Mutations in a minibinder against a DUF4440 domain-containing protein

The target was a DUF4440 domain-containing protein from Pseudomonadota.

Target sequence: MVHSYQQNKSDTISTIVEAVNVEALQDALALRRNVFIQGYLSQDFKAIETTLADNFRFVNGKAIHTRDSWHEILHNLWQSRDWQSQPLLPDRVRYHFFSLTECMITLYYKHEPTANVMQELWMQDDSVCYMRYGA

Starting binder sequence: MSKKEEIVELFDELADVIFKKRQKLKKQLAELKSKEKDSSEVKAQLEDLDSILKQLMEYMFDPHADVTDEEIIETYKGHIKRLRQ

The two are predicted to dock like this:
């Protein structure tokens, strides 16, 4: 059955390509997330903005922020007396790949009296990862 | 544990369950196709998982979602229970 053989080979190749694409997504994500983190630590919103999707939203409790309103929040934080220019290291990080182009990152910060958790939804567009949501 | 913390923990558990089942179903789909066997049931289960994932993203990030924390908790628990059967 020539048709069956071609189908099996195609399915096997697709499985191998999917595995490689997940690894490539992890590498691309790490690169882009580093740009985001360095922009944050350097108070450089232009750098941060390059890592945000056009329809980016940041969710904070009941408040939902666009790119512009989140920029205002960061600006105020950066001018705050409490601002510290050092990385906040999570106790645990989880990656959940929902597809070849979508990854949820969950960051756990267990040093607070109540558990403090951040979530980021990253999406790949044309081989480049962008943060679609932050919470 | 607050309701918000419970939701995140349930999300983490549900995402793991979905991911594991999705990988198992993809392997089954490839095997059924290689043997030229009917794969419609496996495809339907994959579509069910995709629907649950869309719901997770809507509950987490859609500013217009009209759901309470209690409703989200019940929904995630229900999905976890059903998918583990």
């Amino acid at each position: 059955m020539v048709h069956s053989y071609q189908q099996n080979k195609s399915d096997t190749i697709s499985t191998i390509v999917e595995a490689v694409n997940v690894e490539a997504l992890q590498d691309a994500l790490a690169l882009r997330r580093n740009v985001f983190i360095q922009g944050y630590l350097s108070q450089d919103f232009k750098a941060i903005e390059t890592t945000l999707a056009d329809n980016f939203r940041f969710v904070n409790g009941k408040a939902i922020h666009t790119r512009d309103s989140w920029h205002e929040i960061l600006h105020n934080l950066w001018q705050s007396r409490d601002w510290q220019s050092q990385p906040l290291l999570p106790d645990r990080v989880r990656y959940h790949f929902f597809s070849l182009t979508e990854c949820m990152i969950t960051l756990y910060y267990k040093h607070e009296p109540t558990a403090n958790v951040m979530q980021e939804l990253w999406m790949q567009d044309d081989s480049v990862c962008y943060m679609r949501y932050g919470a | 544990m607050s309701k918000k913390e419970e939701i995140v923990e349930l999300f983490d558990e549900l995402a793991d369950v979905i991911f594991k089942k999705r990988q198992k179903l993809k392997k089954q789909l490839a095997e059924l196709k290689s043997k030229e066997k009917d794969s419609s049931e496996v495809k339907a289960q994959l579509e069910d998982l995709d629907s649950i994932l869309k719901q997770l993203m809507e509950y987490m990030f859609d500013p217009h979602a009209d759901v309470t924390d209690e409703e989200i908790i019940e929904t995630y628990k229900g999905h976890i229970k059903r998918l583990r059967q």

All structures and binding effects described here were predicted by computer, and none was measured in a laboratory.

The first mutant put Asp16Glu and Phe61Met into the starting binder, and computed binding went down. Asp16 had bonded to target Arg94 and His96, while Phe61 had rested against target Met104, Leu121, Tyr133 and Ala135. The mutant could not be placed reliably, so its contacts were unknown.

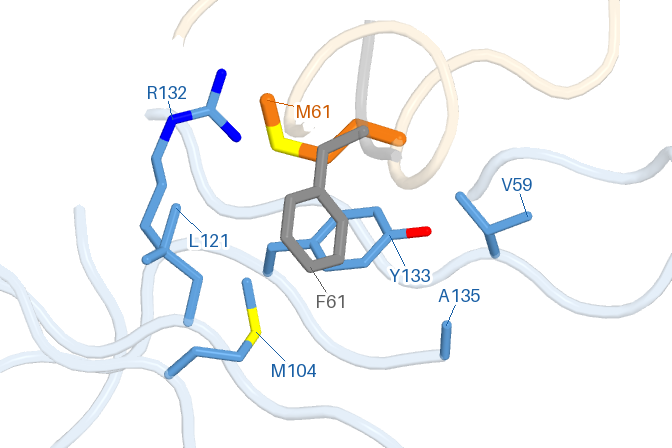
Phe61Met, with the old side chain gray, the new one orange, and target residues including Met104, Leu121 and Tyr133 blue. Each close-up shows one of several predicted models, with close polar atoms joined by dashes; the text follows the consensus of the predictions, so the two can differ.

Leu53Val and Met57Lys, in the binder's second helix, sent computed binding up. Val53 kept leucine's contact with target Phe98. Lys57 gave up methionine's contact with that ring but stayed against target Leu121 and formed a salt bridge with target Glu102. The charge pair plausibly helped, although neither mutation was tested alone. This became the baseline.

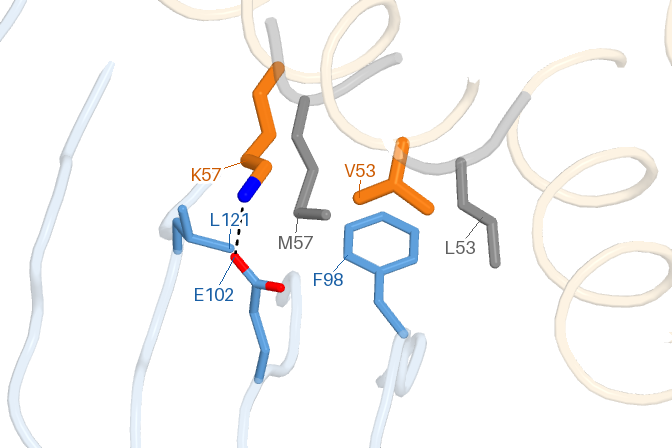
Met57Lys and Leu53Val with target Phe98, Glu102 and Leu121.

With Phe19Trp, Arg22Ile and Lys57Arg, computed binding stayed about level. Trp19 added target Phe98 to its neighbours Val22 and Phe97, and Arg57 preserved the bridge to target Glu102, but Ile22 lost arginine's hydrogen bond to the Phe98 backbone. Gains and losses may have cancelled, and the baseline was kept.

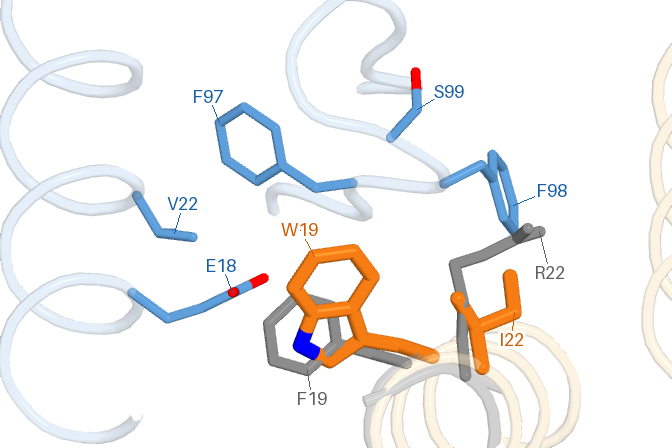
Phe19Trp and Arg22Ile near target Val22, Phe97 and Phe98.

Gln23Lys, Lys43Leu and Phe61Ala drove computed binding far down. Alanine left the target's hydrophobic patch around Leu121 and Tyr133, only grazing Val59 and Ile64, which seemed the likeliest cost. Lys23 also lost glutamine's hydrogen bond to target Glu18, while binder position 43 had no lasting contact either way.

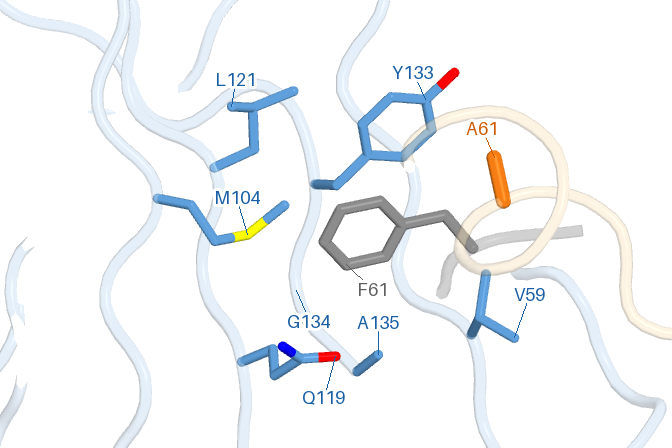
Phe61Ala among target Val59, Met104, Leu121 and Tyr133.

Combining Phe11Tyr, Ala15Asn and Gln23Tyr in the first helix brought computed binding down. Phe11 had nestled against target His96, Phe98 and Met104, which tyrosine only brushed. Asn15 still touched target His96, but Tyr23 lost the bond to target Glu18. No single cause could be separated.

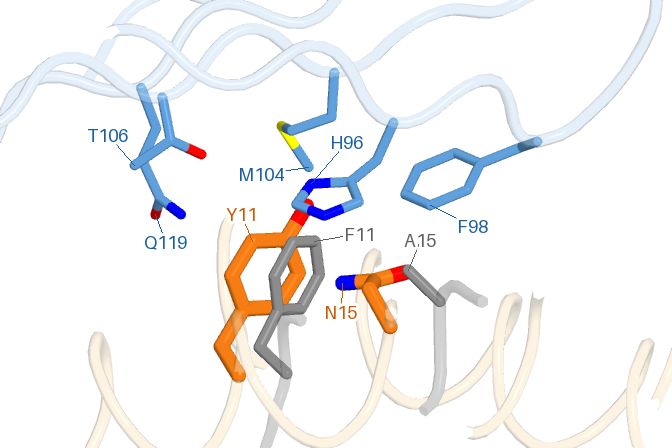
Phe11Tyr and Ala15Asn beside target His96, Phe98 and Met104.

For Val8Trp, Arg22Tyr and Phe61Tyr, computed binding went down. Trp8 retained valine's contacts with target Tyr108 and Val117, and Tyr61 kept most of phenylalanine's. Losing Arg22's hydrogen bond to the target backbone may have hurt, as may bringing a hydroxyl into the hydrophobic patch.

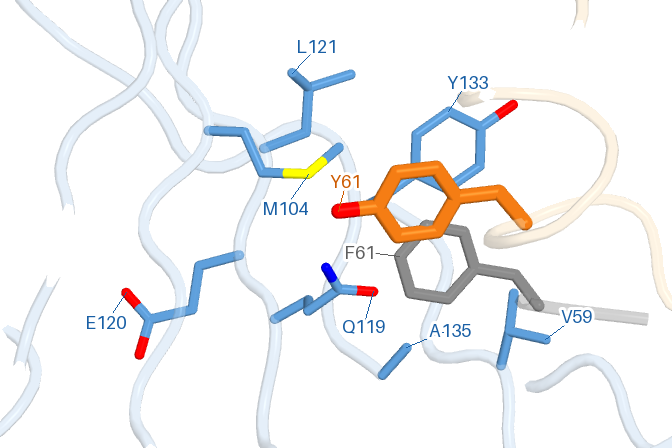
Phe61Tyr with target Met104, Leu121, Tyr133 and Ala135.

Phe11Pro, Phe19Leu and Phe61Val took computed binding down sharply. No dependable bound arrangement emerged. Each mutation removed an aromatic ring from the interface, and proline may also have disrupted the first helix, since it cannot donate a backbone hydrogen bond.

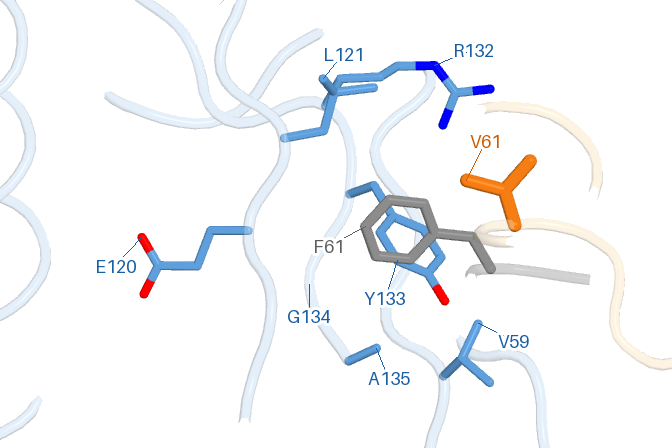
Phe61Val near target Val59, Leu121 and Tyr133.

Ser34Gln alone left computed binding essentially unchanged. Neither side chain held a contact with the target from this part of the first helix, and the baseline kept serine.

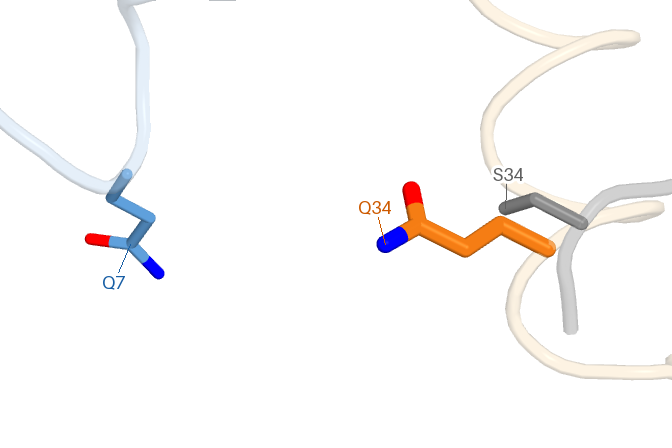
Ser34Gln with target Gln7.

When Phe11Thr, Glu31Ser and Pro63Trp were combined, computed binding went down. Thr11 kept target Met104 but lost His96 and Phe98. In the binder's loop, Trp63 traded target Lys62 for Gly61, and neighbouring binder Phe61 slipped off target Met104, perhaps because proline had shaped the loop. Binder position 31 stayed out of contact.

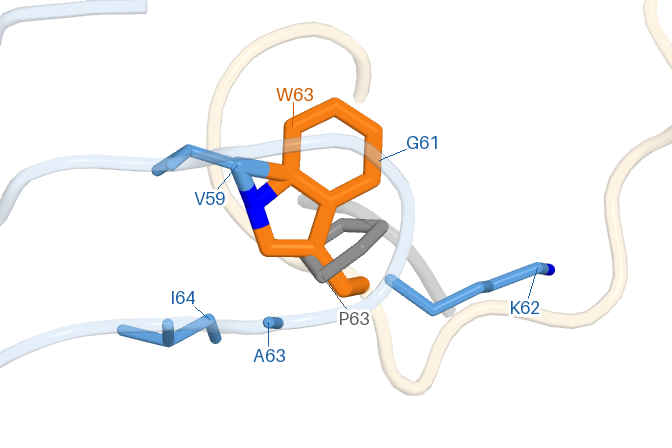
Pro63Trp beside target Val59, Gly61, Lys62 and Ile64.

Asp12Gly, in the first helix, pushed computed binding up. Aspartate had made a salt bridge with target Arg94 and hydrogen bonds with target His96 and Tyr108, whereas glycine hardly reached His96. Those losses did not explain the improvement. Removing the side chain may have let the binder settle better, since Phe19 gained target Phe98 and Pro63 gained a backbone hydrogen bond to target Lys62. Gly12 joined the baseline.

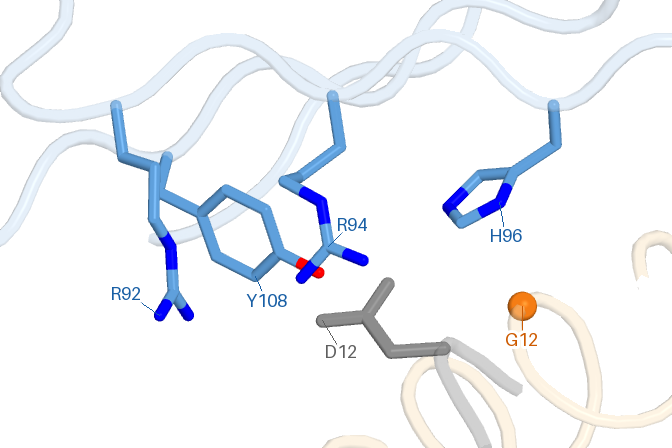
Asp12Gly with target Arg92, Arg94, His96 and Tyr108.

With Gln23Arg, computed binding went down. Glutamine's hydrogen bond to target Glu18 became a salt bridge with added packing, so the contacts offered no clear explanation. An exposed charge pair may not have repaid the cost of shedding water and immobilizing a long side chain.

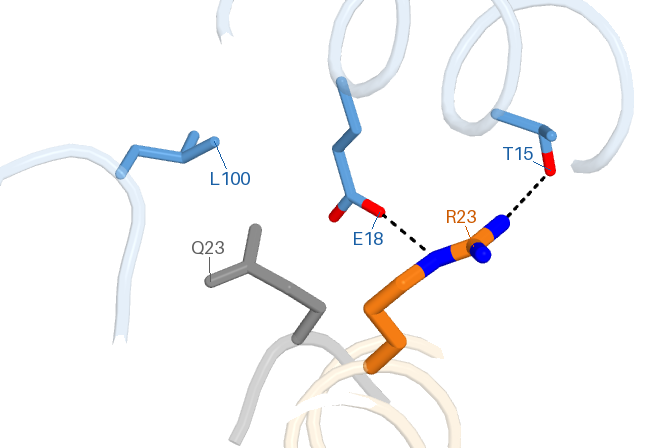
Gln23Arg near target Thr15, Glu18 and Leu100.

Gly12His, Leu56Ile and Lys57Ser sent computed binding steeply down. His12 hydrogen-bonded to target Arg94, His96 and Tyr108, and Ile56 stayed on target Phe98. However, Ser57 lost the bridge to target Glu102, and the binder loop's backbone bond to target Lys62 disappeared. Those losses, or histidine's bulk, may have outweighed the new bonds.

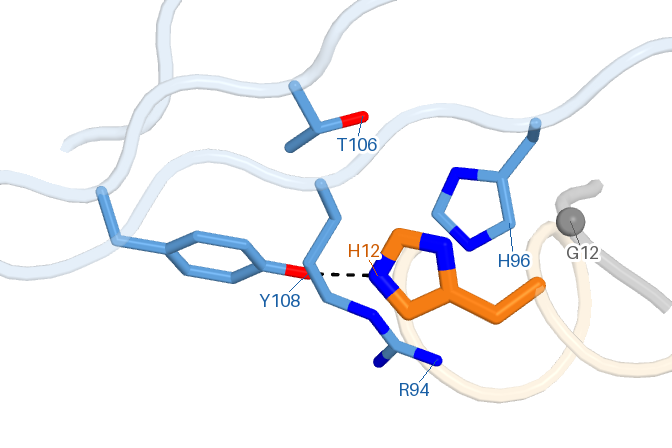
Gly12His among target Arg94, His96 and Tyr108.

Pairing Val8Met with Gly12Leu brought computed binding down a long way. Met8 only skimmed target Tyr108 and Val117, where valine had sat snugly, while Leu12 leaned on target His96. This was consistent with a preference for glycine at binder position 12, though methionine could have shared the blame.

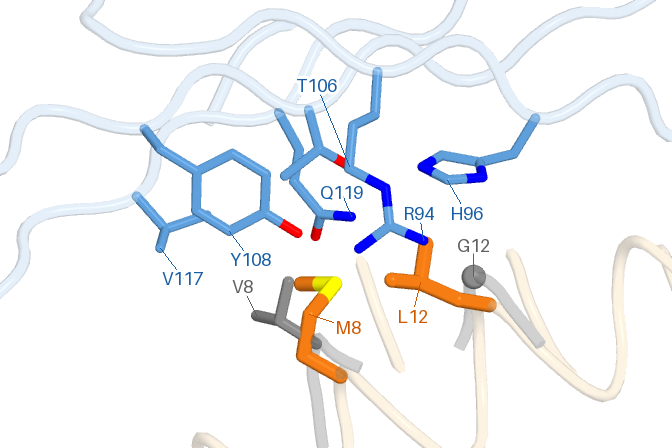
Val8Met and Gly12Leu with target His96, Tyr108 and Val117.

With Glu5Phe, Phe11Ala and Lys26Leu, computed binding went up. Phe5 reached target Tyr108 and Val117, where glutamate had made no stable contact. Ala11 kept target Met104 but lost Phe98, and Leu26 gave up a faint touch on target Leu100. Binder Gly12 gained a backbone hydrogen bond to target His96, suggesting that the helix sat closer. No mutation could be credited alone, and all three entered the baseline.

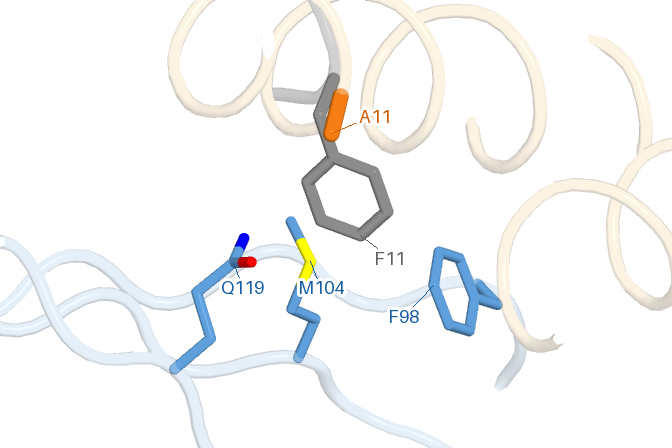
Phe11Ala beside target Phe98, Met104 and Gln119.

Asp16Val and Pro63Glu moved computed binding down. Valine could not reproduce aspartate's hydrogen bond to target His96, and binder Gly12 lost its bond there too. Glu63 kept target Ile64 but let go of Val59 and Lys62. Either site could have accounted for the decline.

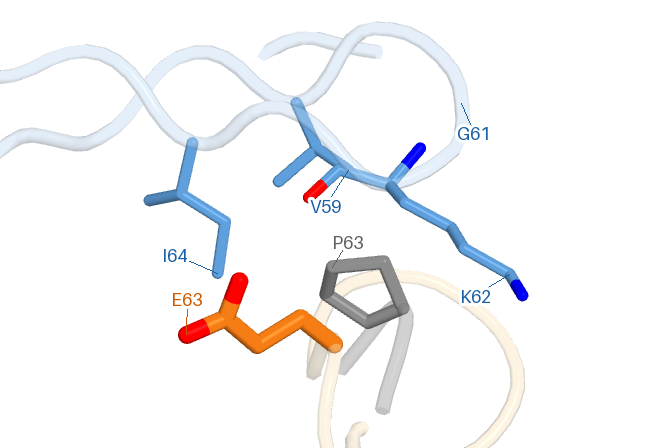
Pro63Glu with target Val59, Lys62 and Ile64.

After Phe5Asn, computed binding held roughly steady. Asparagine lost target Tyr108 and scarcely met Val117, which suggested that the ring's packing contributed little. The baseline retained Phe5.

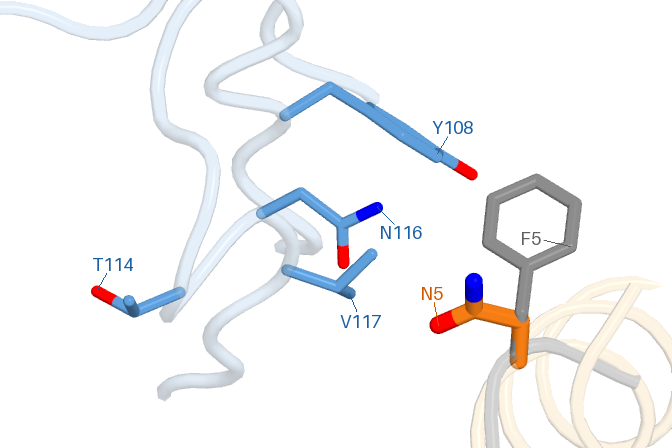
Phe5Asn near target Tyr108, Asn116 and Val117.

For Asp16Asn, Phe61Met and Pro63Gln, computed binding went down. Asn16 still bonded to target His96, but Met61 left the target's Leu121 and Tyr133 patch for Tyr130, and Gln63 lost proline's contacts. This end of the binder appeared to have shifted from its seat.

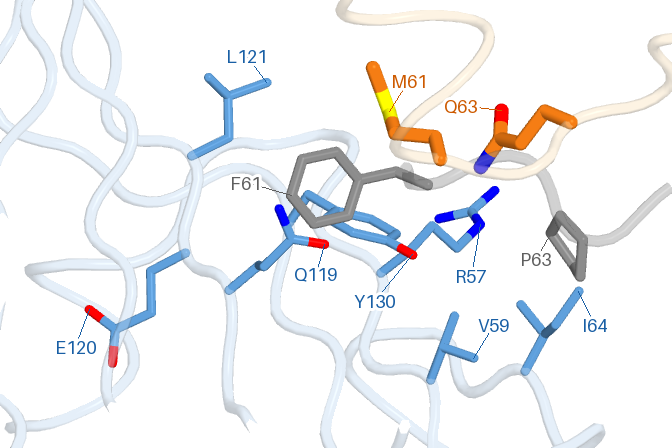
Phe61Met and Pro63Gln with target Val59, Ile64, Leu121 and Tyr130.

Glu9Trp, Ala11Lys and Val53Arg pulled computed binding far down. Trp9 lay against target Arg94 and Tyr108, Lys11 bonded to target Gln119, and Arg53 paired with target Glu102. Yet Glu9's hydrogen bond to target Tyr108 vanished, as did binder Arg22's to the target backbone. The larger side chains may have crowded the interface.

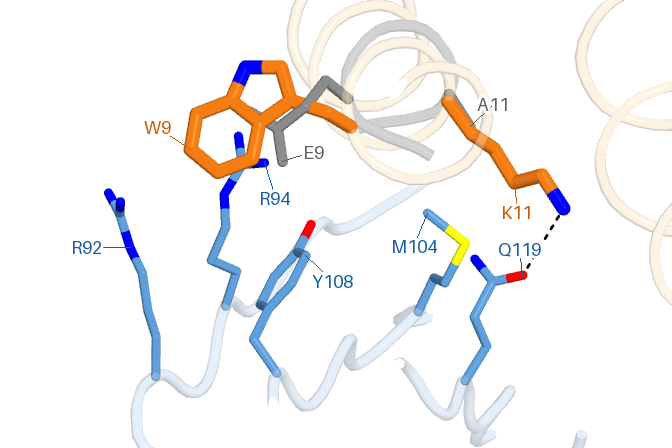
Glu9Trp and Ala11Lys among target Arg94, Met104, Tyr108 and Gln119.

With Phe5Gln, Ala15Trp and Met60Gln, computed binding went down greatly. Trp15 spread across target His96, Phe98 and Met104, possibly displacing binder Leu56, which lost Phe98. Gln60 exchanged hydrophobic contact with target Met104 for a hydrogen bond to target Gln119. Gln5 lost contact, probably a minor matter given Phe5Asn.

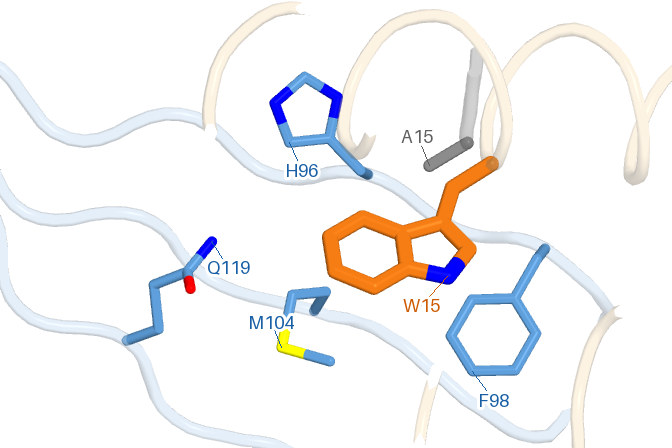
Ala15Trp beside target His96, Phe98 and Met104.

The best design overall carried Glu5Phe, Phe11Ala, Asp12Gly, Lys26Leu, Leu53Val and Met57Lys. Its computed binding was far above that of the start, and its interface was predicted with confidence.

Final binder sequence: MSKKFEIVELAGELADVIFKKRQKLLKQLAELKSKEKDSSEVKAQLEDLDSIVKQLKEYMFDPHADVTDEEIIETYKGHIKRLRQ

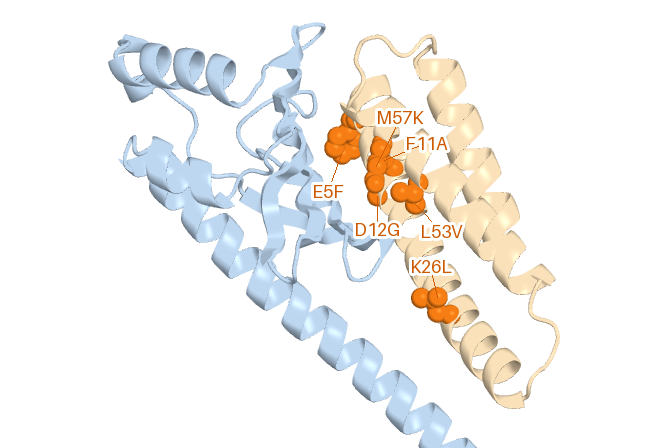
The final complex, with the target pale blue, the binder pale orange, and side chains differing from the start as orange spheres.

The predictions favored small residues where the binder's first helix crossed the target strands near His96, Phe98 and Met104: Ala11, Gly12 and Ala15, of which only glycine was tested in isolation. Around them, binder Val8 and Phe19 supplied hydrophobic packing, while binder Glu9, Asp16 and Arg22 hydrogen-bonded to target Tyr108, His96 and the Phe98 backbone, respectively. Glutamine was preferred to arginine at binder position 23, and positions 5 and 34 tolerated the single mutations tried.

Along the second helix and loop, the predictions favored aliphatic Val53 and Leu56 on target Phe98, a long positive side chain at 57 facing target Glu102, Met60 on target Met104, Phe61 against target Leu121 and Tyr133, and Pro63 beside target Val59, Lys62 and Ile64. They disfavored bulk at binder positions 12 and 15 and every mutant that replaced Phe61 or Pro63, although those replacements always came with other mutations. Extra polar bonds alone were a poor guide to computed binding.